# Reading a nanobody interface on a Caulobacter TonB domain

The surface covered here belongs to a TonB C-terminal domain-containing protein from Caulobacter. It takes in a strand near the end of the chain, a neighbouring strand and the surrounding loops. The binder is a nanobody (VHH).

Target: MLGLAIAAISGACNAAETARAVKPSEWRARPSGDMASRYYPDRAQRMEVGGQAVVDCRIGPEGKLEDCKVLSESPAEYGFGEAAIRLTKFMELAPPSEKDKRKGRMRRIIPVGFAVPRS

Starting nanobody: QVQLQESGGGLVQPGGSLRLSCAASGSIANAAMLGWYRQPPGKQREWVATIAILDIPNYADSVKGRFAISRDNAKNTVYLQMNDLKPEDTAVYYCNAEVNFRQSWGQGTQVTVSS

Computed backbone of the complex, before any changes:
């Protein structure tokens, strides 16, 4: 059992794709305010709690987001991470640039801010 | 619905520094993005800097190394420190915040860098 294969697999995963913060110029489509309100976590809305989440998604070939993971949410246990993941279906970014592709930067860190919907 | 007001603009010589402030009337603690944009004379508004929820800053190439964005949630304020100013930095600078995917903009503050 030599560690060569393990090290190569780990290195390939890191070298294959990395993430960077999304730039404002990359947005092609955002969820509407109505969608943000529709997907607001029920408990957070009842308790009048705002929050935030950060997700890490891969950019697909047409700018659709895929393989999204929650990096953080605050406050915890209100469902903001899950809500952010569900909202990624309504997001579209510019496809990765050739520079990004050369550097393996195929993933984006996307912050999502939640303010209690007004009724 | 966050209302934003910029201040700190003015006239400065090339190589000089200015610090812009953006006061918010609502909490910015949960803003996904806080940022600065500028509109040079006769040009479209362009991105300058953003700071995300985790205080990770990002900059346009033209200002990288010269400008620094920061925020103070206790004061509900975002800042732009501008160093080594050049005539091409002359513009109206706008503060921007995004919450619930809605953009809020300030009224702008004029920065003039004169030779």
């Amino acid at each position: 059992m030599l560690g060569l294969a393990i090290a190569a697999i780990s290195g390939a995963c890191n070298a294959a794709e990395t993430a960077r913060a999304v730039k404002p110029s990359e947005w092609r489509a955002r969820p509407s305010g109505d969608m943000a309100s529709r997907y607001y976590p029920d408990r957070a809305q009842r308790m009048e709690v705002g929050g935030q989440a950060v997700v890490d998604c891969r950019i697909g070939p047409e700018g659709k987001l895929e393989d999204c993971k929650v990096l953080s949410e605050s406050p915890a246990e209100y469902g903001f991470g899950e809500a952010a993941i569900r909202l990624t279906k309504f997001m579209e970014l510019a496809p990765p640039s050739e520079k990004d592709k050369r550097k393996g930067r195929m993933r984006r860190i996307i912050p999502v801010g939640f303010a209690v919907p007004r009724s | 619905q966050v209302q934003l007001q910029e201040s700190g603009g003015g006239l400065v010589q090339p190589g000089g520094s200015l610090r812009l402030s953006c006061a918010a009337s609502g909490s910015i603690a949960n803003a996904a993005m806080l940022g600065w944009y500028r509109q040079p004379p006769g040009k479209q508004r362009e991105w300058v800097a953003t700071i995300a929820i985790l205080d990770i800053p990002n900059y346009a190439d033209s200002v990288k190394g010269r400008f620094a964005i920061s925020r103070d949630n206790a004061k509900n304020t975002v800042y732009l420190q501008m160093n080594d100013l050049k005539p091409e930095d002359t513009a109206v600078y706008y503060c921007n915040a995004e919450v619930n995917f809605r953009q809020s903009w300030g009224q702008g503050t004029q920065v003039t860098v004169s030779s």

All structures and binding effects are model predictions, so experiments might disagree. Numbering is sequential along each chain, with no antibody scheme. Each step mutates the parent, meaning the best design so far.

## 1. Position 100

Let's talk about methionine in place of Asn100, in CDR3. It is predicted to help binding greatly. Asparagine touches target Phe114 and Ala115 and hydrogen-bonds to the Ala115 backbone. Methionine gives up that bond, keeps both contacts and a backbone-to-backbone hydrogen bond with target Gly113, and reaches Ala36, Ser37 and Tyr40. The extra buried surface probably outweighs the lost bond. This becomes the parent.

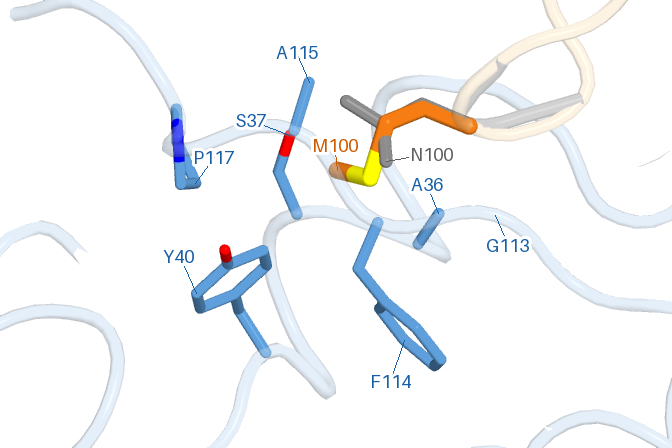
Methionine in place of Asn100 near target Ala36, Tyr40 and Phe114, with the old side chain gray, the new one orange and target residues blue. Dashes in these pictures mark polar contacts in a single prediction; the description keeps to bonds found in a majority of the models.

## 2. Position 99

Next is threonine in place of Val99, also in CDR3. Predicted call: much weaker binding. Valine rests against target Ala115, whereas the mutant yields no reliable complex. The two side chains are similar in shape, so trading a methyl for a hydroxyl may be costly in this nonpolar spot.

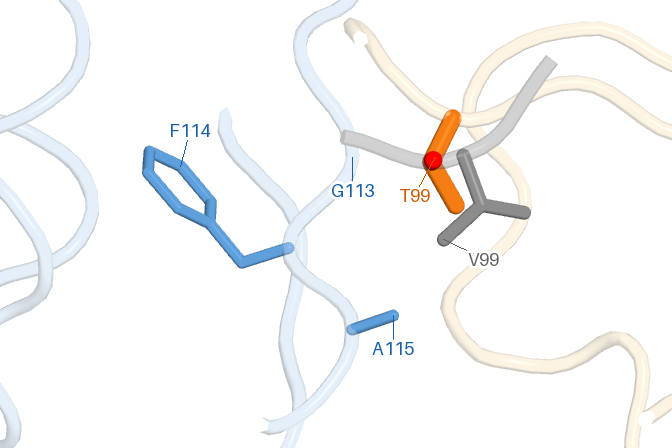
Threonine in place of Val99, with target Gly113, Phe114 and Ala115.

## 3. Position 100

With alanine in place of Met100, the complex is likely far looser than the parent's. The backbone bond to target Gly113 survives, but the contacts with Ala36, Ser37, Tyr40, Phe114 and Ala115 vanish. That suggests the side chain supplies much of the grip here.

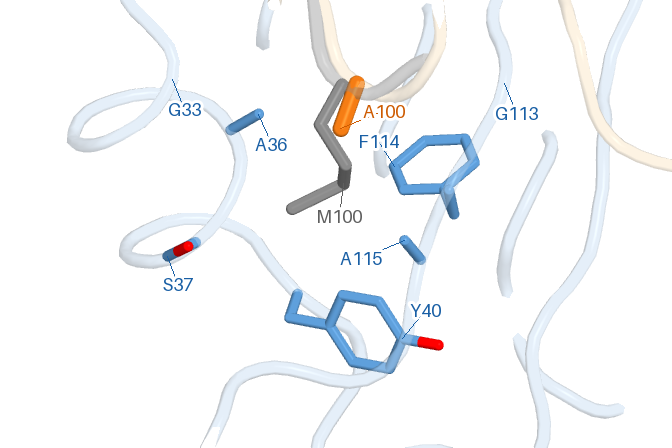
Alanine in place of Met100, with target Ala36, Tyr40, Gly113 and Phe114.

## 4. Position 30

By the model's reckoning, aspartate in place of Asn30 makes a much weaker binder. This CDR1 asparagine lies against target Gly51, while aspartate only grazes Gly51, Gln52, Gly113 and Phe114. A negative charge with no positive partner among those residues is plausibly unwelcome.

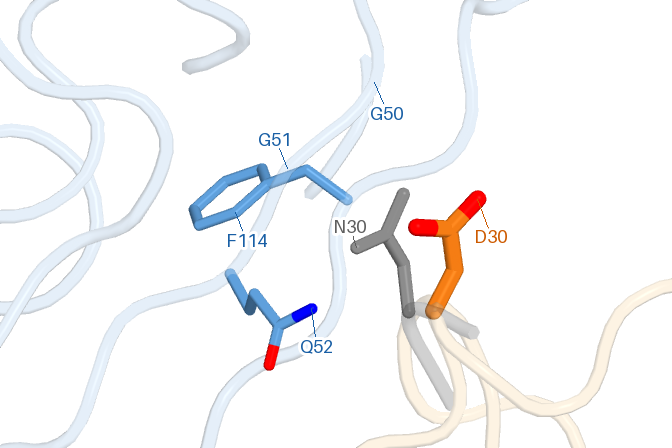
Aspartate in place of Asn30, with target Gly50, Gly51, Gln52 and Phe114.

## 5. Positions 29, 30 and 101

Combining glycine in place of Ala29, aspartate in place of Asn30 and leucine in place of Phe101 is likely a major setback. In the parent, Ala29 brushes target Gln52, Asn30 meets Gly51, and Phe101 nestles among Arg30, Pro31, Ala36, Met91 and Val112. The mutant cannot be placed with confidence. Asp30 is already costly alone, but this step cannot apportion the blame.

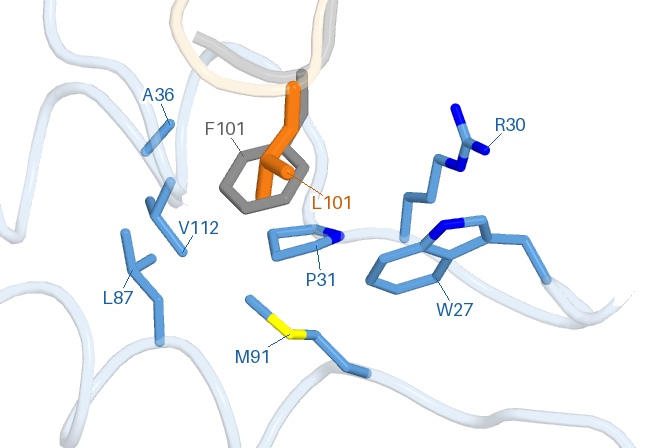
Leucine in place of Phe101, with target Arg30, Pro31, Met91 and Val112.

## 6. Position 98

Consider tyrosine in place of Glu98, in CDR3. It is predicted to hurt binding badly. Glutamate forms a salt bridge with target Arg30, which a bulky, neutral ring cannot reproduce. No dependable binding arrangement emerges, perhaps because that anchor is gone.

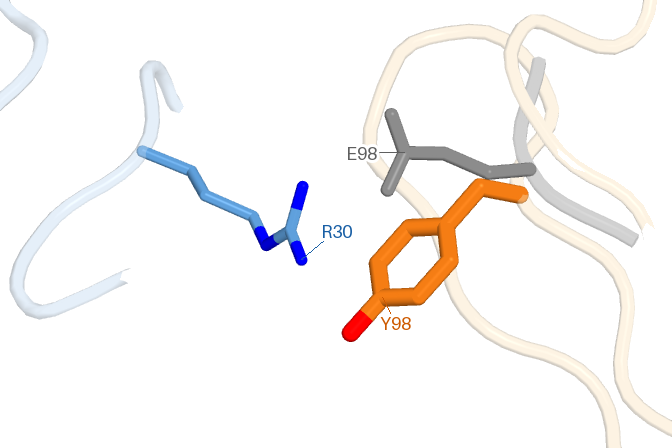
Tyrosine in place of Glu98, with target Arg30.

## 7. Position 33

For arginine in place of Met33, in CDR1, the predicted call is sharply reduced binding. Methionine leans on target Pro111. Arginine drops that contact and brings a positive charge close to target Arg30, so repulsion probably compounds the loss.

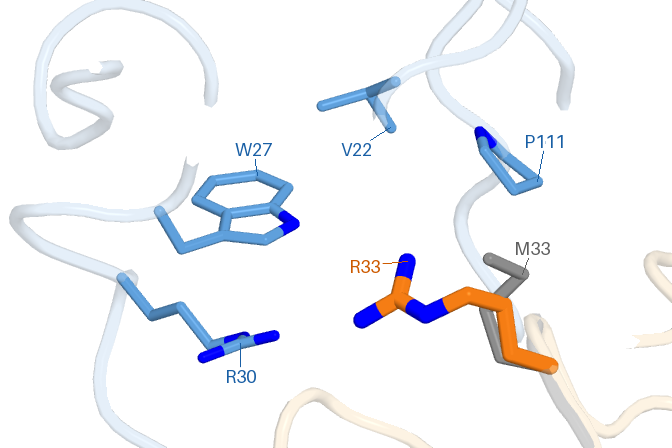
Arginine in place of Met33, with target Arg30 and Pro111.

## 8. Position 30

The complex bearing serine in place of Asn30 is likely looser than the parent's. Serine merely skims target Gly50, Gly51, Gly113 and Phe114, losing asparagine's firmer contact with Gly51. Both replacements loosen that contact, and serine's smaller penalty may reflect its lack of charge.

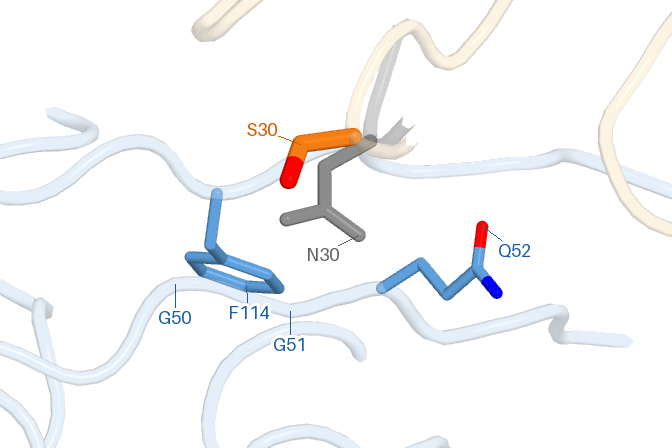
Serine in place of Asn30, with target Gly50, Gly51 and Phe114.

## 9. Position 52

The model rates the variant with methionine in place of Ala52 a stronger binder. This CDR2 alanine hardly reaches target Pro111, while methionine settles against both Pro111 and Ala21, apparently filling spare room. Binder Phe101 loses contact with target Arg30, but the mutation is carried forward.

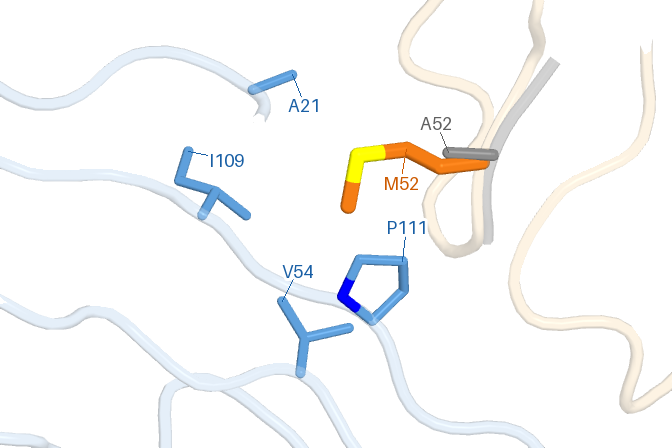
Methionine in place of Ala52, with target Ala21, Ile109 and Pro111.

## 10. Position 99

Leucine in place of Val99 is likely an improvement. Where valine touches only target Ala115, leucine lies along Gly113, Phe114 and Ala115. One more carbon seems to add reach while keeping the position nonpolar. Leu99 joins the parent.

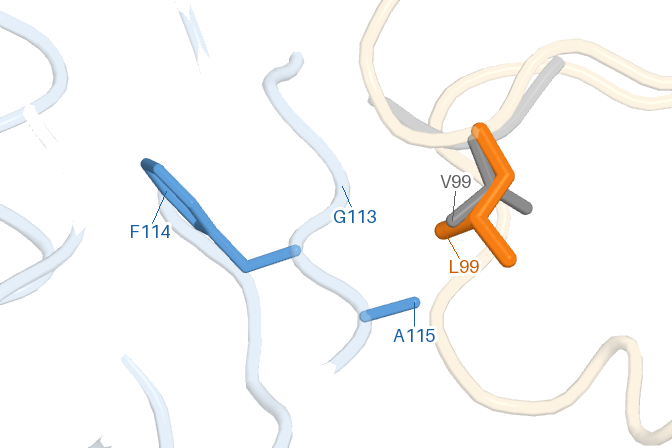
Leucine in place of Val99, with target Gly113, Phe114 and Ala115.

## 11. Position 99

Now take alanine in place of Leu99. It is expected to hurt binding. Leucine's spread over target Gly113 to Ala115 shrinks to a faint touch on Gly113. Together with valine and threonine, this suggests that both size and hydrophobicity matter here.

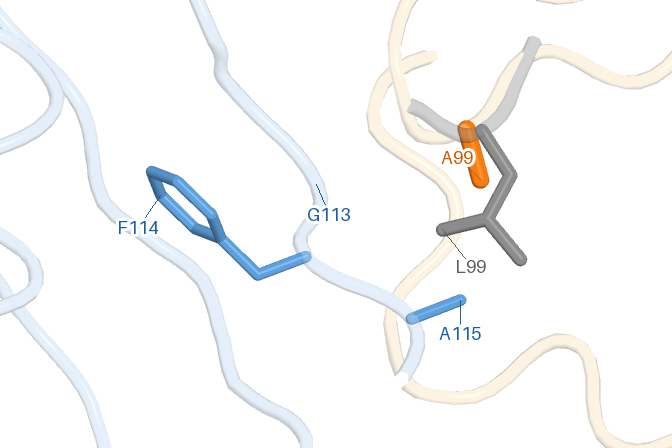
Alanine in place of Leu99, with target Gly113, Phe114 and Ala115.

## 12. Position 102

On to glycine in place of Arg102, in CDR3. Predicted call: a large drop in binding. Arginine rests on target Gly33 and forms a salt bridge with Asp34, whereas glycine holds no lasting contact. Binder Phe101 picks up Gly33, but Leu99 loses target Gly113 and Phe114, and binder Ile53 loses Pro111. The missing charge and a floppier loop could both contribute.

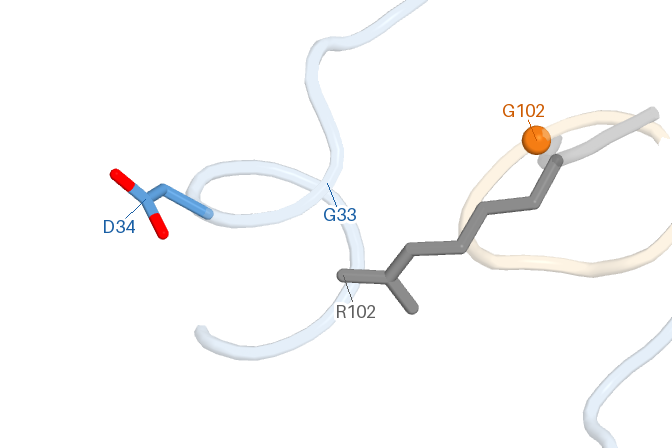
Glycine in place of Arg102, with target Gly33 and Asp34.

## 13. Position 101

With leucine in place of Phe101 on its own, the complex is likely much looser. Leucine keeps target Pro31 and Val112 and adds Leu87, but gives up Ala36 and Met91. Binder Arg102 also loses its bridge to Asp34, and Ile53 its contact with target Val54. The broad ring may both fill this hydrophobic site and position the loop.

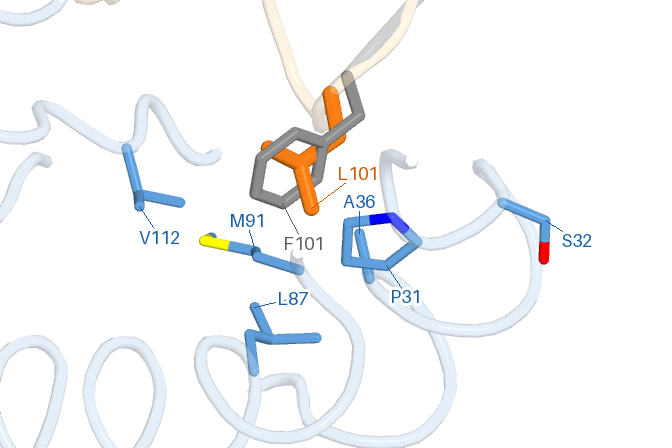
Leucine in place of Phe101, with target Pro31, Ala36, Leu87, Met91 and Val112.

## 14. Position 53

By the model's estimate, valine in place of Ile53, in CDR2, binds about as well as the parent. The shorter side chain keeps target Gln52 and lets go of Val54 and Pro111, so those two contacts seem to add little. The parent stays unchanged.

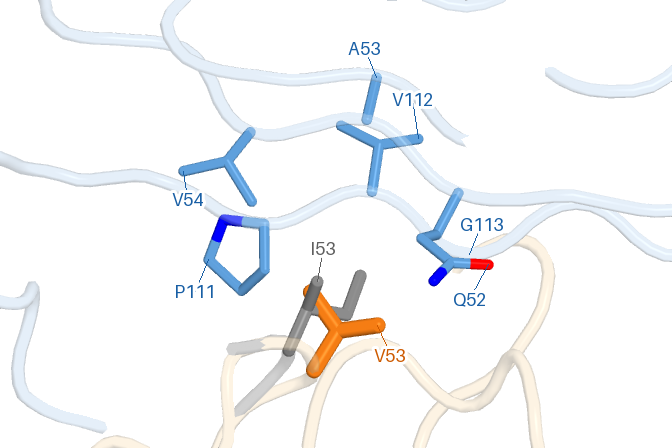
Valine in place of Ile53, with target Gln52, Val54 and Pro111.

## 15. Position 58

Aspartate in place of Asn58, in CDR2, is likely a wash. Light contacts with target Ala21, Val22 and Lys23 give way to a salt bridge with Lys23, while binder Trp47 loses its contact with that lysine. The gain and loss may cancel, and the mutation is not adopted here.

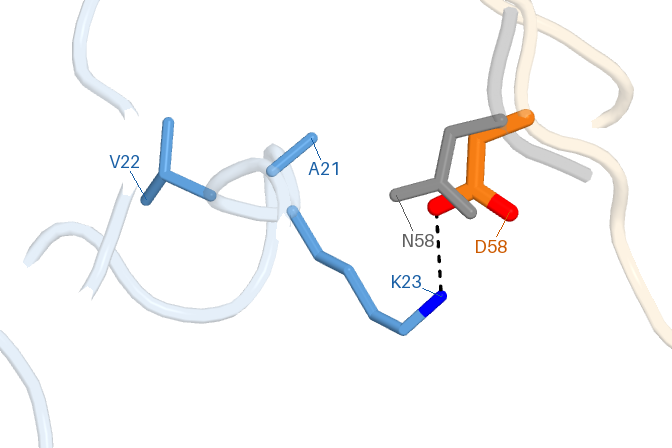
Aspartate in place of Asn58, with target Ala21, Val22 and Lys23.

## 16. Positions 53, 54 and 58

Let's look at valine in place of Ile53, isoleucine in place of Leu54 and aspartate in place of Asn58 together. The set is predicted to help binding. Val53 retains only target Gln52, Ile54 touches target Val54 as leucine does, and Asp58 bridges to Lys23. Binder Met52 also regains a contact with target Ala21, missing in the parent.

Val53 and Asp58 are each neutral alone, but Ile54 is never tested alone, so the gain could come from it or from the combination. All three are carried forward.

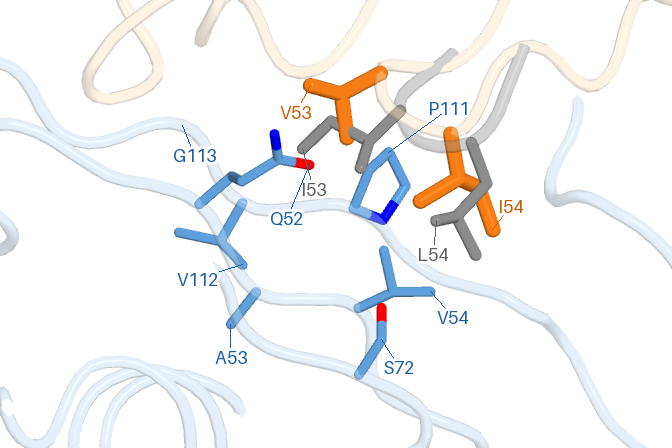
Valine in place of Ile53 and isoleucine in place of Leu54, with target Gln52, Val54 and Pro111.

## 17. Positions 52, 53 and 101

Here we have phenylalanine in place of Met52, asparagine in place of Val53 and tyrosine in place of Phe101. Predicted call: far weaker binding. In the parent, Met52 contacts target Ala21, Ile109 and Pro111, Val53 meets Gln52, and Phe101 sits among Pro31, Ala36, Met91 and Val112. The mutant gives no trustworthy complex. A rigid ring at 52 or added polarity at 53 or 101 could be responsible, but none is isolated.

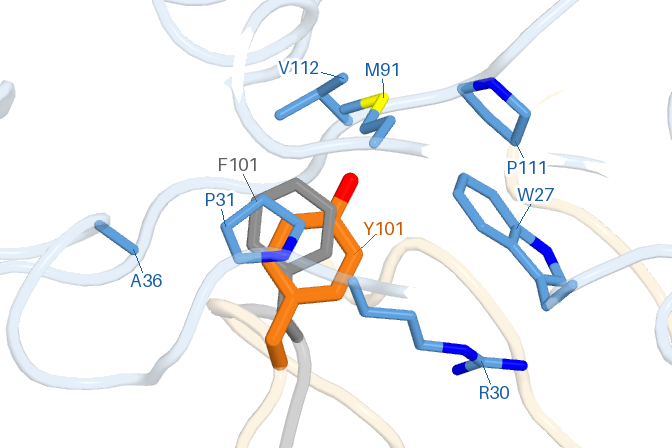
Tyrosine in place of Phe101, with target Pro31, Ala36, Met91 and Val112.

## 18. Position 98

The complex with aspartate in place of Glu98 is likely looser than the parent's. Both acids form the salt bridge with target Arg30, so the contacts do not explain the drop. The shorter side chain may reach it with poorer geometry.

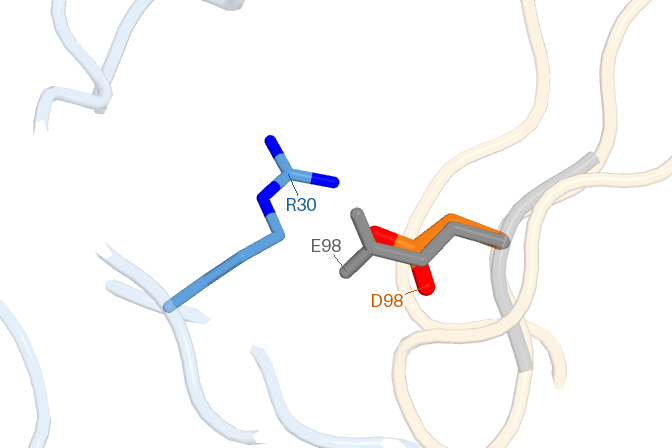
Aspartate in place of Glu98, with target Arg30.

## What this target wants

The best design comes from step 16 and carries Met52, Val53, Ile54, Asp58, Leu99 and Met100. It is predicted to bind far better than the start, with a confidently modelled interface.

Final nanobody: QVQLQESGGGLVQPGGSLRLSCAASGSIANAAMLGWYRQPPGKQREWVATIMVIDIPDYADSVKGRFAISRDNAKNTVYLQMNDLKPEDTAVYYCNAELMFRQSWGQGTQVTVSS

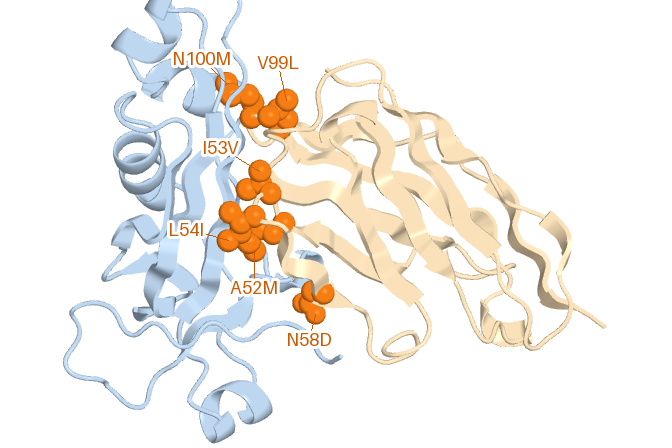
The whole final complex, with the target pale blue, the binder pale orange and side chains that differ from the start as orange spheres.

The predictions favor a hydrophobic CDR3 centre: leucine at 99 along target Gly113 to Ala115, a long methionine at 100 reaching Ala36 and Tyr40, and phenylalanine at 101 against Met91 and Val112. Charges flank it, with binder Glu98 facing target Arg30 and binder Arg102 facing target Asp34.

Outside CDR3, they favor binder Asn30 against target Gly51, and methionines at 33 and 52 against target Pro111. Binder Val53, Ile54 and Asp58 show a predicted benefit as a set.

The changes to avoid, on these predictions, are shrinking binder positions 98 to 102, putting threonine at 99 or tyrosine at 98, swapping Asn30 for aspartate or serine, and bringing a positive charge from position 33 toward target Arg30.